The starting design is a 65-residue minibinder that sits against a ComF family protein from Myxococcia.

Target sequence: MVWRSLEILWPTRCAGCDTEGHGQLCGACDTALQIRALAALPGELAGGFAAAAYDGPLGIALKRAKYGRDPALLSLLAARFAQIVAPFALGGVFDAVVPVPSPWTRVIARGFSTGAVLSHHLCRTTGLPLRHALRLRPGRRNAGLDAIERRSNLEGRLWLRRAVPGRVLLIDDVFTTGSTARAAARQLLRGPTRSVWIATLCVSETRGDDPSRGNPPLVRTRD

Starting design: MSEELKKAWEKLERLEKEGKIDIKDSRRVGNMIILTVKLKLKNEEDALEFAKAFLEFLKELKKSS

The predicted pose of the binder on its target:
Amino acid sequence: MVWRSLEILWPTRCAGCDTEGHGQLCGACDTALQIRALAALPGELAGGFAAAAYDGPLGIALKRAKYGRDPALLSLLAARFAQIVAPFALGGVFDAVVPVPSPWTRVIARGFSTGAVLSHHLCRTTGLPLRHALRLRPGRRNAGLDAIERRSNLEGRLWLRRAVPGRVLLIDDVFTTGSTARAAARQLLRGPTRSVWIATLCVSETRGDDPSRGNPPLVRTRD
Amino acid sequence: MSEELKKAWEKLERLEKEGKIDIKDSRRVGNMIILTVKLKLKNEEDALEFAKAFLEFLKELKKSS
């Protein structure tokens, strides 16, 4: 694999550990990209996997990309995600890749949809068809809800706008309880989809009653 | 452990013995089982071989849970 050479050419602070001089993602943080099996999934999901731990350096980098509005960092992470996931996407004989949609207000605020960026890079790498088959209905206001409830509020708002036959690889940025992935899979299975697998960049490995610390930390924008 | 799951796991162990992967840990996080595998793959053909074996293991593991 040749993807590791790009980090040597442009030394900056590492988005995962903040070490200077190693490019946006240093070799040590890059080696934290290791496949994780997601078992005991909701019955709507045939299987799943993630490329990194959410509570490690790749989770830190993902939060910086999302909440610091850093599309270049997100693209770097998405390219690495695509490299790690491509053998599984090809080996699984999937017919299409489907992103989990982001709320449209977050896309405006951030300037990107994380699921769409991850899916785009994976499909470019593998040649698999990209299908934006899922949409979100307008949500109720989330006043008084915590970050977990905001994430799970997507569950009732997902709907299938386009039929996707065959085996589908669903893409999202983080897997936590699986409720969003389950809701997406339920919508796909209303049509001719035969099976749904989930792949995410990160999985929450913290024993969390509540991964609702989803309010982003303030991102340091300078040194 | 079902016979199918045992066979799928043995395939992964064979790949480890061949030096193609390191199976680093297996732990439960809430209602999930997380298997961490470090890849030592040299080419795309070996990567696809591992990916197929890994996906089959995940499929059989889900049947057993």

All structures and effects on binding come from computer modelling, not measurement. The binder's second helix lays A51, F54, L55 and L58 across a largely hydrophobic target surface that includes I35, A37, F49, P87, F88 and W197. Binder loop residues M32 and I33 reach target L38, A39 and V203. Each mutant is made from, and compared with, the best design so far: the incumbent.

## E44I

Is E44I predicted to lose or gain affinity?

Result: Neither. This second-helix position makes no lasting target contact as glutamate or isoleucine. The binder shifts, giving up some contacts through K59 and K62, and the starting design stays.

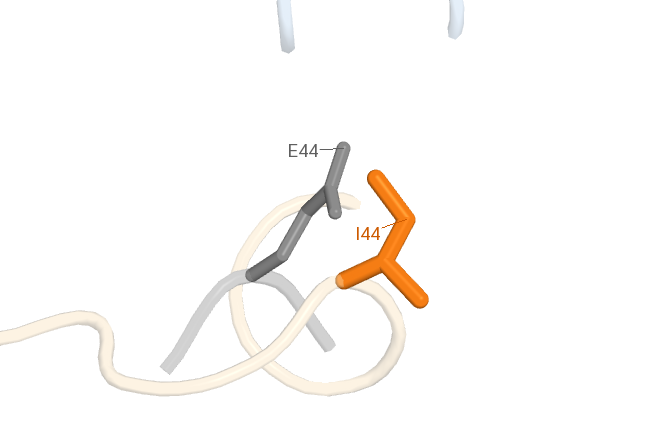
E44I, with no target residue close enough to draw; close-ups show old side chains gray, new ones orange and target residues blue. These views use one predicted model apiece and draw its polar contacts as dashes; a bond that most other predictions lack is treated as absent in the text.

## L55K and K62W

Do L55K and K62W cost any predicted binding?

Result: Yes, a great deal, and the mutant cannot be placed reliably. Binder L55 rested against target F49, F88 and W197, while K62 hydrogen-bonded to target L45's backbone. Putting a charge among aromatic rings is a plausible cause, but the substitutions are not separated.

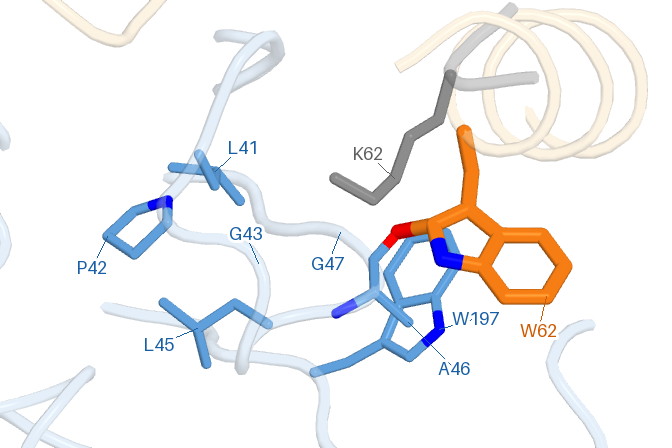
K62W near target L41, L45, A46 and W197.

## K62Y

Would K62Y be expected to bind more weakly or more strongly?

Result: Probably neither. The binder moves, and tyrosine trades lysine's contacts with target L45 and A46 for L41 and G47, hydrogen-bonding to the backbone of L38 and G48. This end of the helix seems to allow alternative arrangements. The incumbent stays.

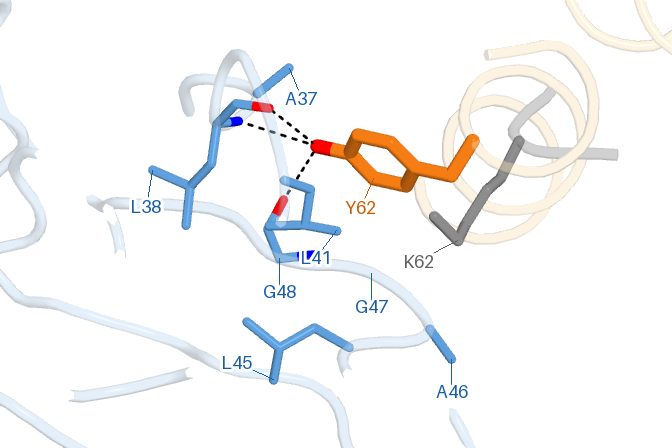
K62Y with target L38, L41, L45, G47 and G48.

## L35K

Does modelled affinity fall or rise with L35K?

Result: It falls sharply, with no dependable placement. Binder L35, in the second strand, only grazed target I35, so lost contact explains little. Lysine may instead disturb the binder's own hydrophobic packing.

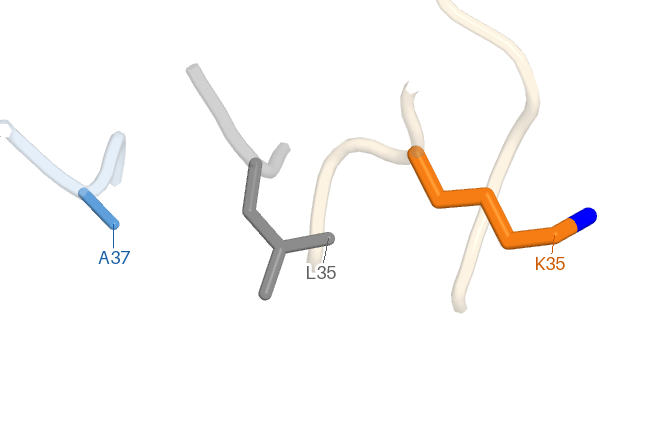
L35K laid onto the earlier design's pose, beside target A37.

## A51W

Does A51W cost anything in predicted binding?

Result: Yes, binding is lost and the placement becomes uncertain. Binder A51 fitted against target P87 and F88, where a large indole ring probably lacks room.

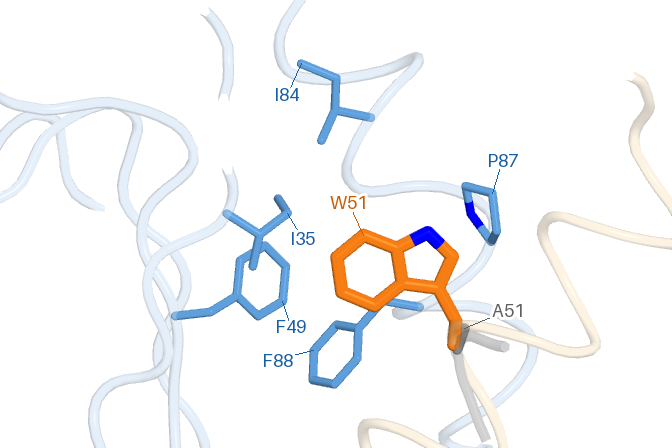
A51W with target F49, P87 and F88.

## R14Q

Would R14Q be expected to bind more weakly or more strongly?

Result: More strongly, and it becomes the incumbent. Neither side chain at this first-helix position keeps contact with the target, and binder K62 loses packing against target L45 and A46. The contacts do not explain the gain.

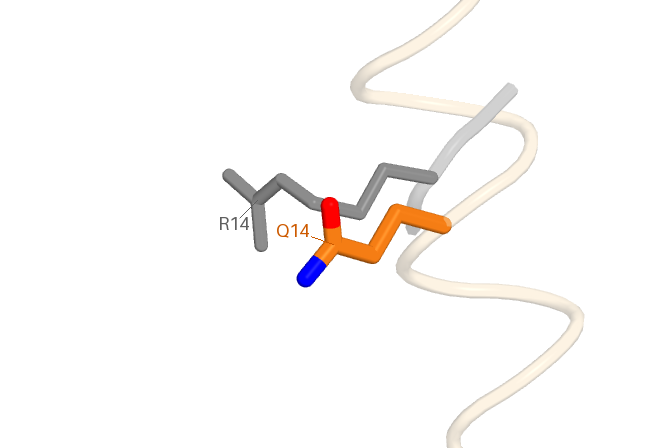
R14Q, with no target residue close enough to draw.

## E44W and L48I

Do E44W and L48I lose or gain predicted affinity?

Result: Neither, so both are dropped. Tryptophan reaches target A86, P87 and L90, which glutamate did not, while binder position 48 switches from target L90 to P87. Covering more of this target helix brings no evident net benefit.

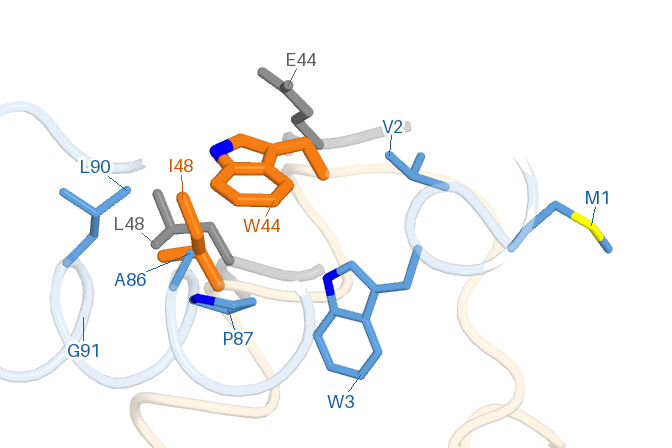
E44W and L48I near target A86, P87 and L90.

## N31E

Does N31E cost any modelled binding?

Result: Yes, it weakens. In the binder's loop, asparagine brushed target A39 and A40; glutamate brushes only A40, and the binder repositions. The added negative charge may be unwelcome, though such faint contacts settle little.

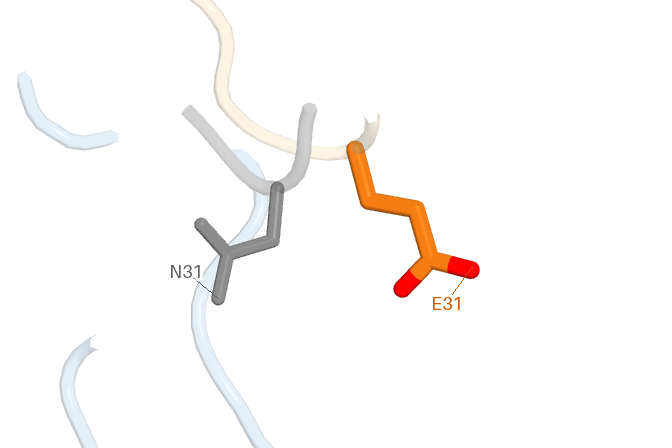
N31E, with the old binder laid onto the new pose and no target residue close enough to draw.

## L61W and K62V

Would L61W with K62V be expected to bind more weakly or more strongly?

Result: Far more weakly, with no trustworthy placement. Binder L61 touched target A39, and K62 touched L41 and hydrogen-bonded to L45's backbone. Tryptophan may crowd the site, and valine's side chain cannot make that bond; either could be responsible.

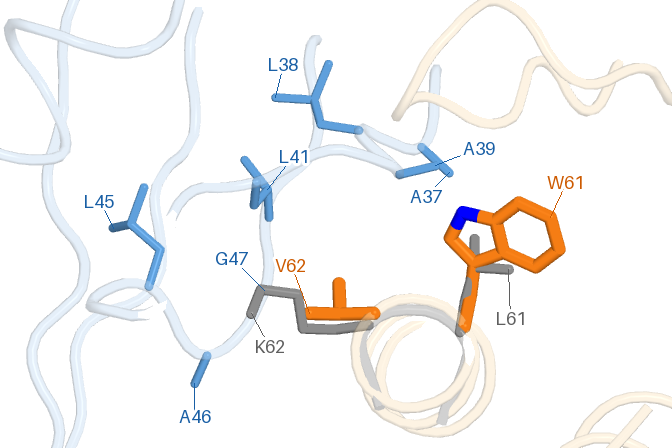
L61W and K62V laid onto the earlier design's pose, near target A39, L41 and L45.

## L55M

Is L55M predicted to lose or gain affinity?

Result: It loses affinity, and its position on the target is uncertain. Leucine nestled among target F49, F88, G91 and W197. Methionine is also hydrophobic, but longer and more flexible, so this pocket appears to select for leucine's branched shape.

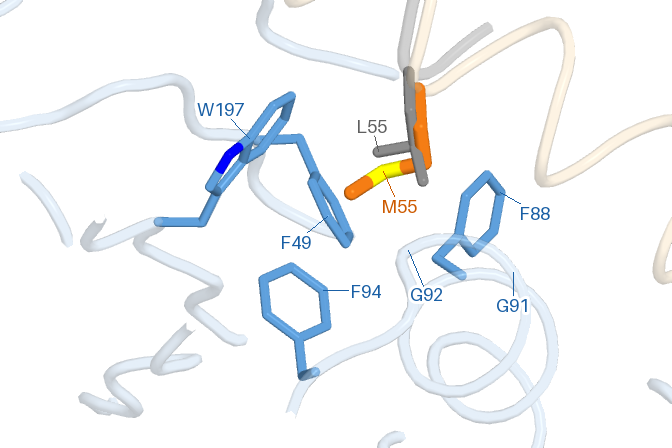
L55M with target F49, F88, G91 and W197.

## M32P and L58V

Do M32P and L58V cost any predicted binding?

Result: No, they gain binding and both carry forward. Binder M32 only skimmed the target; proline meets target F175, V203 and E205 and forms a backbone hydrogen bond with A39. Valine keeps leucine's contacts with target A37 and W197, exchanging F49 for G47. As the binder resettles, its E16 gains a salt bridge to target R220. Proline may stiffen the loop helpfully, but neither substitution is tested alone.

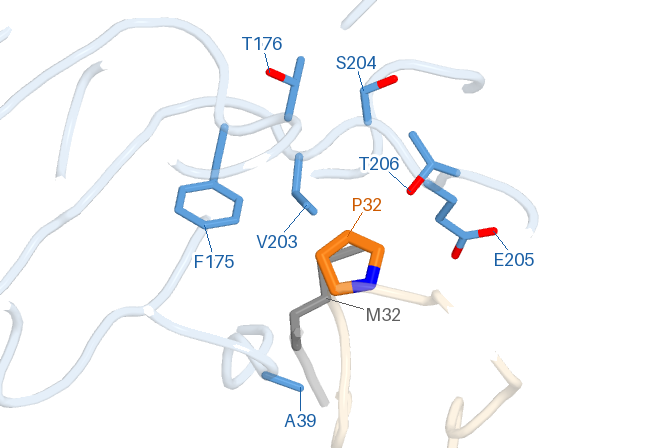
M32P near target A39, F175, V203 and E205, with the old binder laid onto the new pose.

## L48R and V58M

Would L48R with V58M be expected to bind more weakly or more strongly?

Result: Much more weakly. Arginine scarcely reaches target L90, which leucine rested against. Methionine keeps target A37 and W197 but loses G47, and binder L55 parts from target F49. Charge at one site or length at the other may unseat the helix.

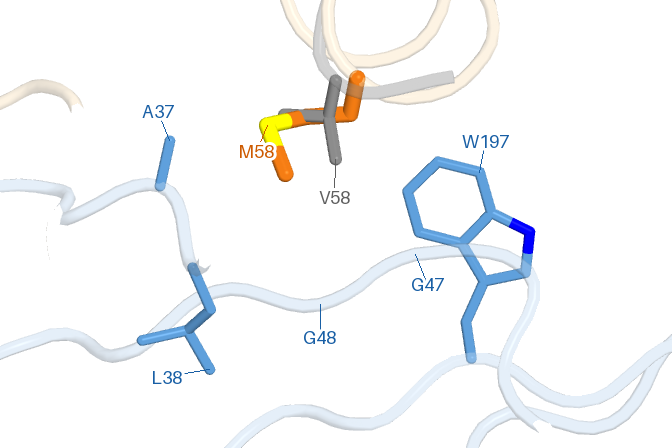
V58M with target A37, G47 and W197.

## D22Q

Does modelled affinity fall or rise with D22Q?

Result: Neither, and the incumbent stays. This first-strand position holds no persistent target contact before or after, so its charge seems to matter little.

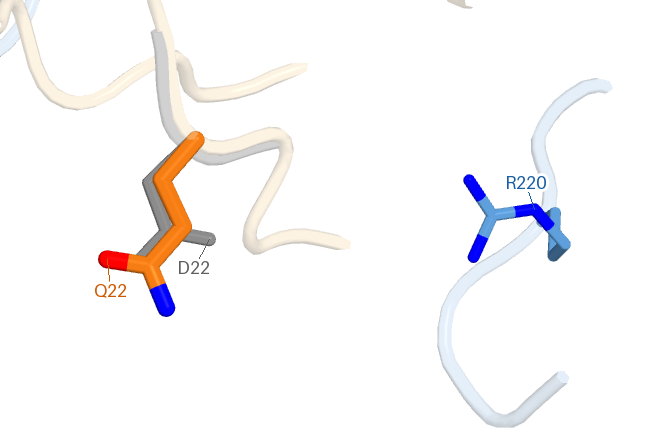
D22Q near target R220.

## I33V

Does I33V cost any predicted binding?

Result: No, it gains a great deal and becomes the incumbent. Valine touches the same target residues as isoleucine: R36, V203 and E205. The binder shifts, however, and its R28 and N31 form hydrogen bonds with target T206, while the bridge from binder E16 to target R220 disappears. The smaller side chain may let the loop seat more snugly.

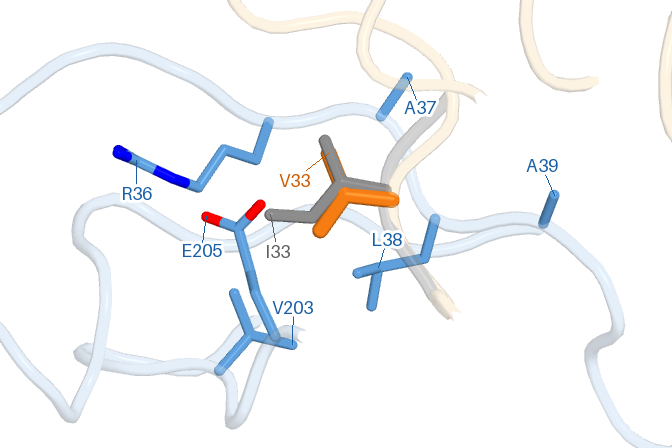
I33V with target R36, V203 and E205.

## S2V and F54M

Would S2V with F54M be expected to bind more weakly or more strongly?

Result: Far more weakly. Binder position 2 stays clear of the target. F54 spanned target I35, A37, F49 and F88; methionine keeps only A37 and F88. The binder moves, and its R28 loses hydrogen bonding to target T206. Removing the aromatic ring is the likelier cause, though it is not isolated.

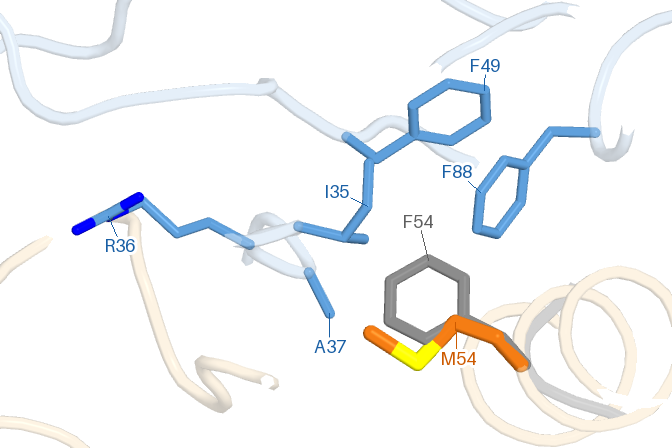
F54M with target I35, A37, F49 and F88.

## What this target wants

The best design carries R14Q, M32P, I33V and L58V. It is predicted to bind far better than the start, with a confidently modelled interface.

Final design: MSEELKKAWEKLEQLEKEGKIDIKDSRRVGNPVILTVKLKLKNEEDALEFAKAFLEFVKELKKSS

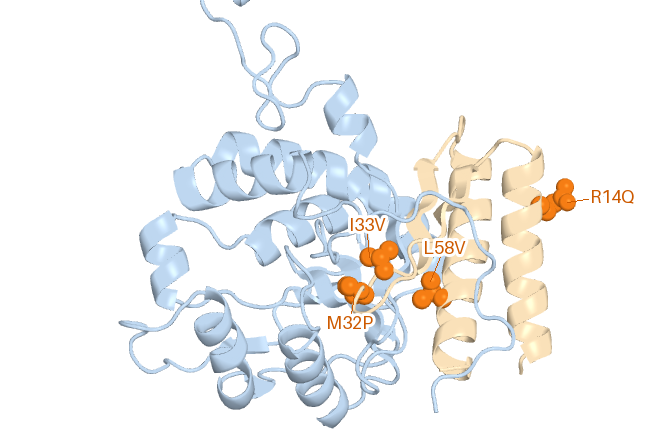
The final complex, target pale blue and binder pale orange, with side chains that differ from the start as orange spheres.

The predictions favor a closely fitted hydrophobic face on the binder's second helix: small A51 against target P87 and F88, aromatic F54 across I35, A37, F49 and F88, and branched L55 among F49, F88 and W197. Binder L48 and V58 flank this patch, and position 62 accepts lysine or tyrosine, both able to hydrogen-bond to target backbone.

Alongside, binder I34, L35 and V37 pair through their backbone with the target strand at I35 and A37. In the binder's loop, the predictions favor compact V33 beside P32, whose benefit is seen only together with V58. Polar R28 and N31 hydrogen-bond to target T206, and R28 forms a salt bridge with E205.

The predictions argue against bulk at binder position 51, methionine at 55, lysine at 35 and glutamate at 31. Less certainly, since these come in pairs, they disfavor positive charge at 48 or 55, methionine at 54 or 58, and tryptophan at 61 with valine at 62.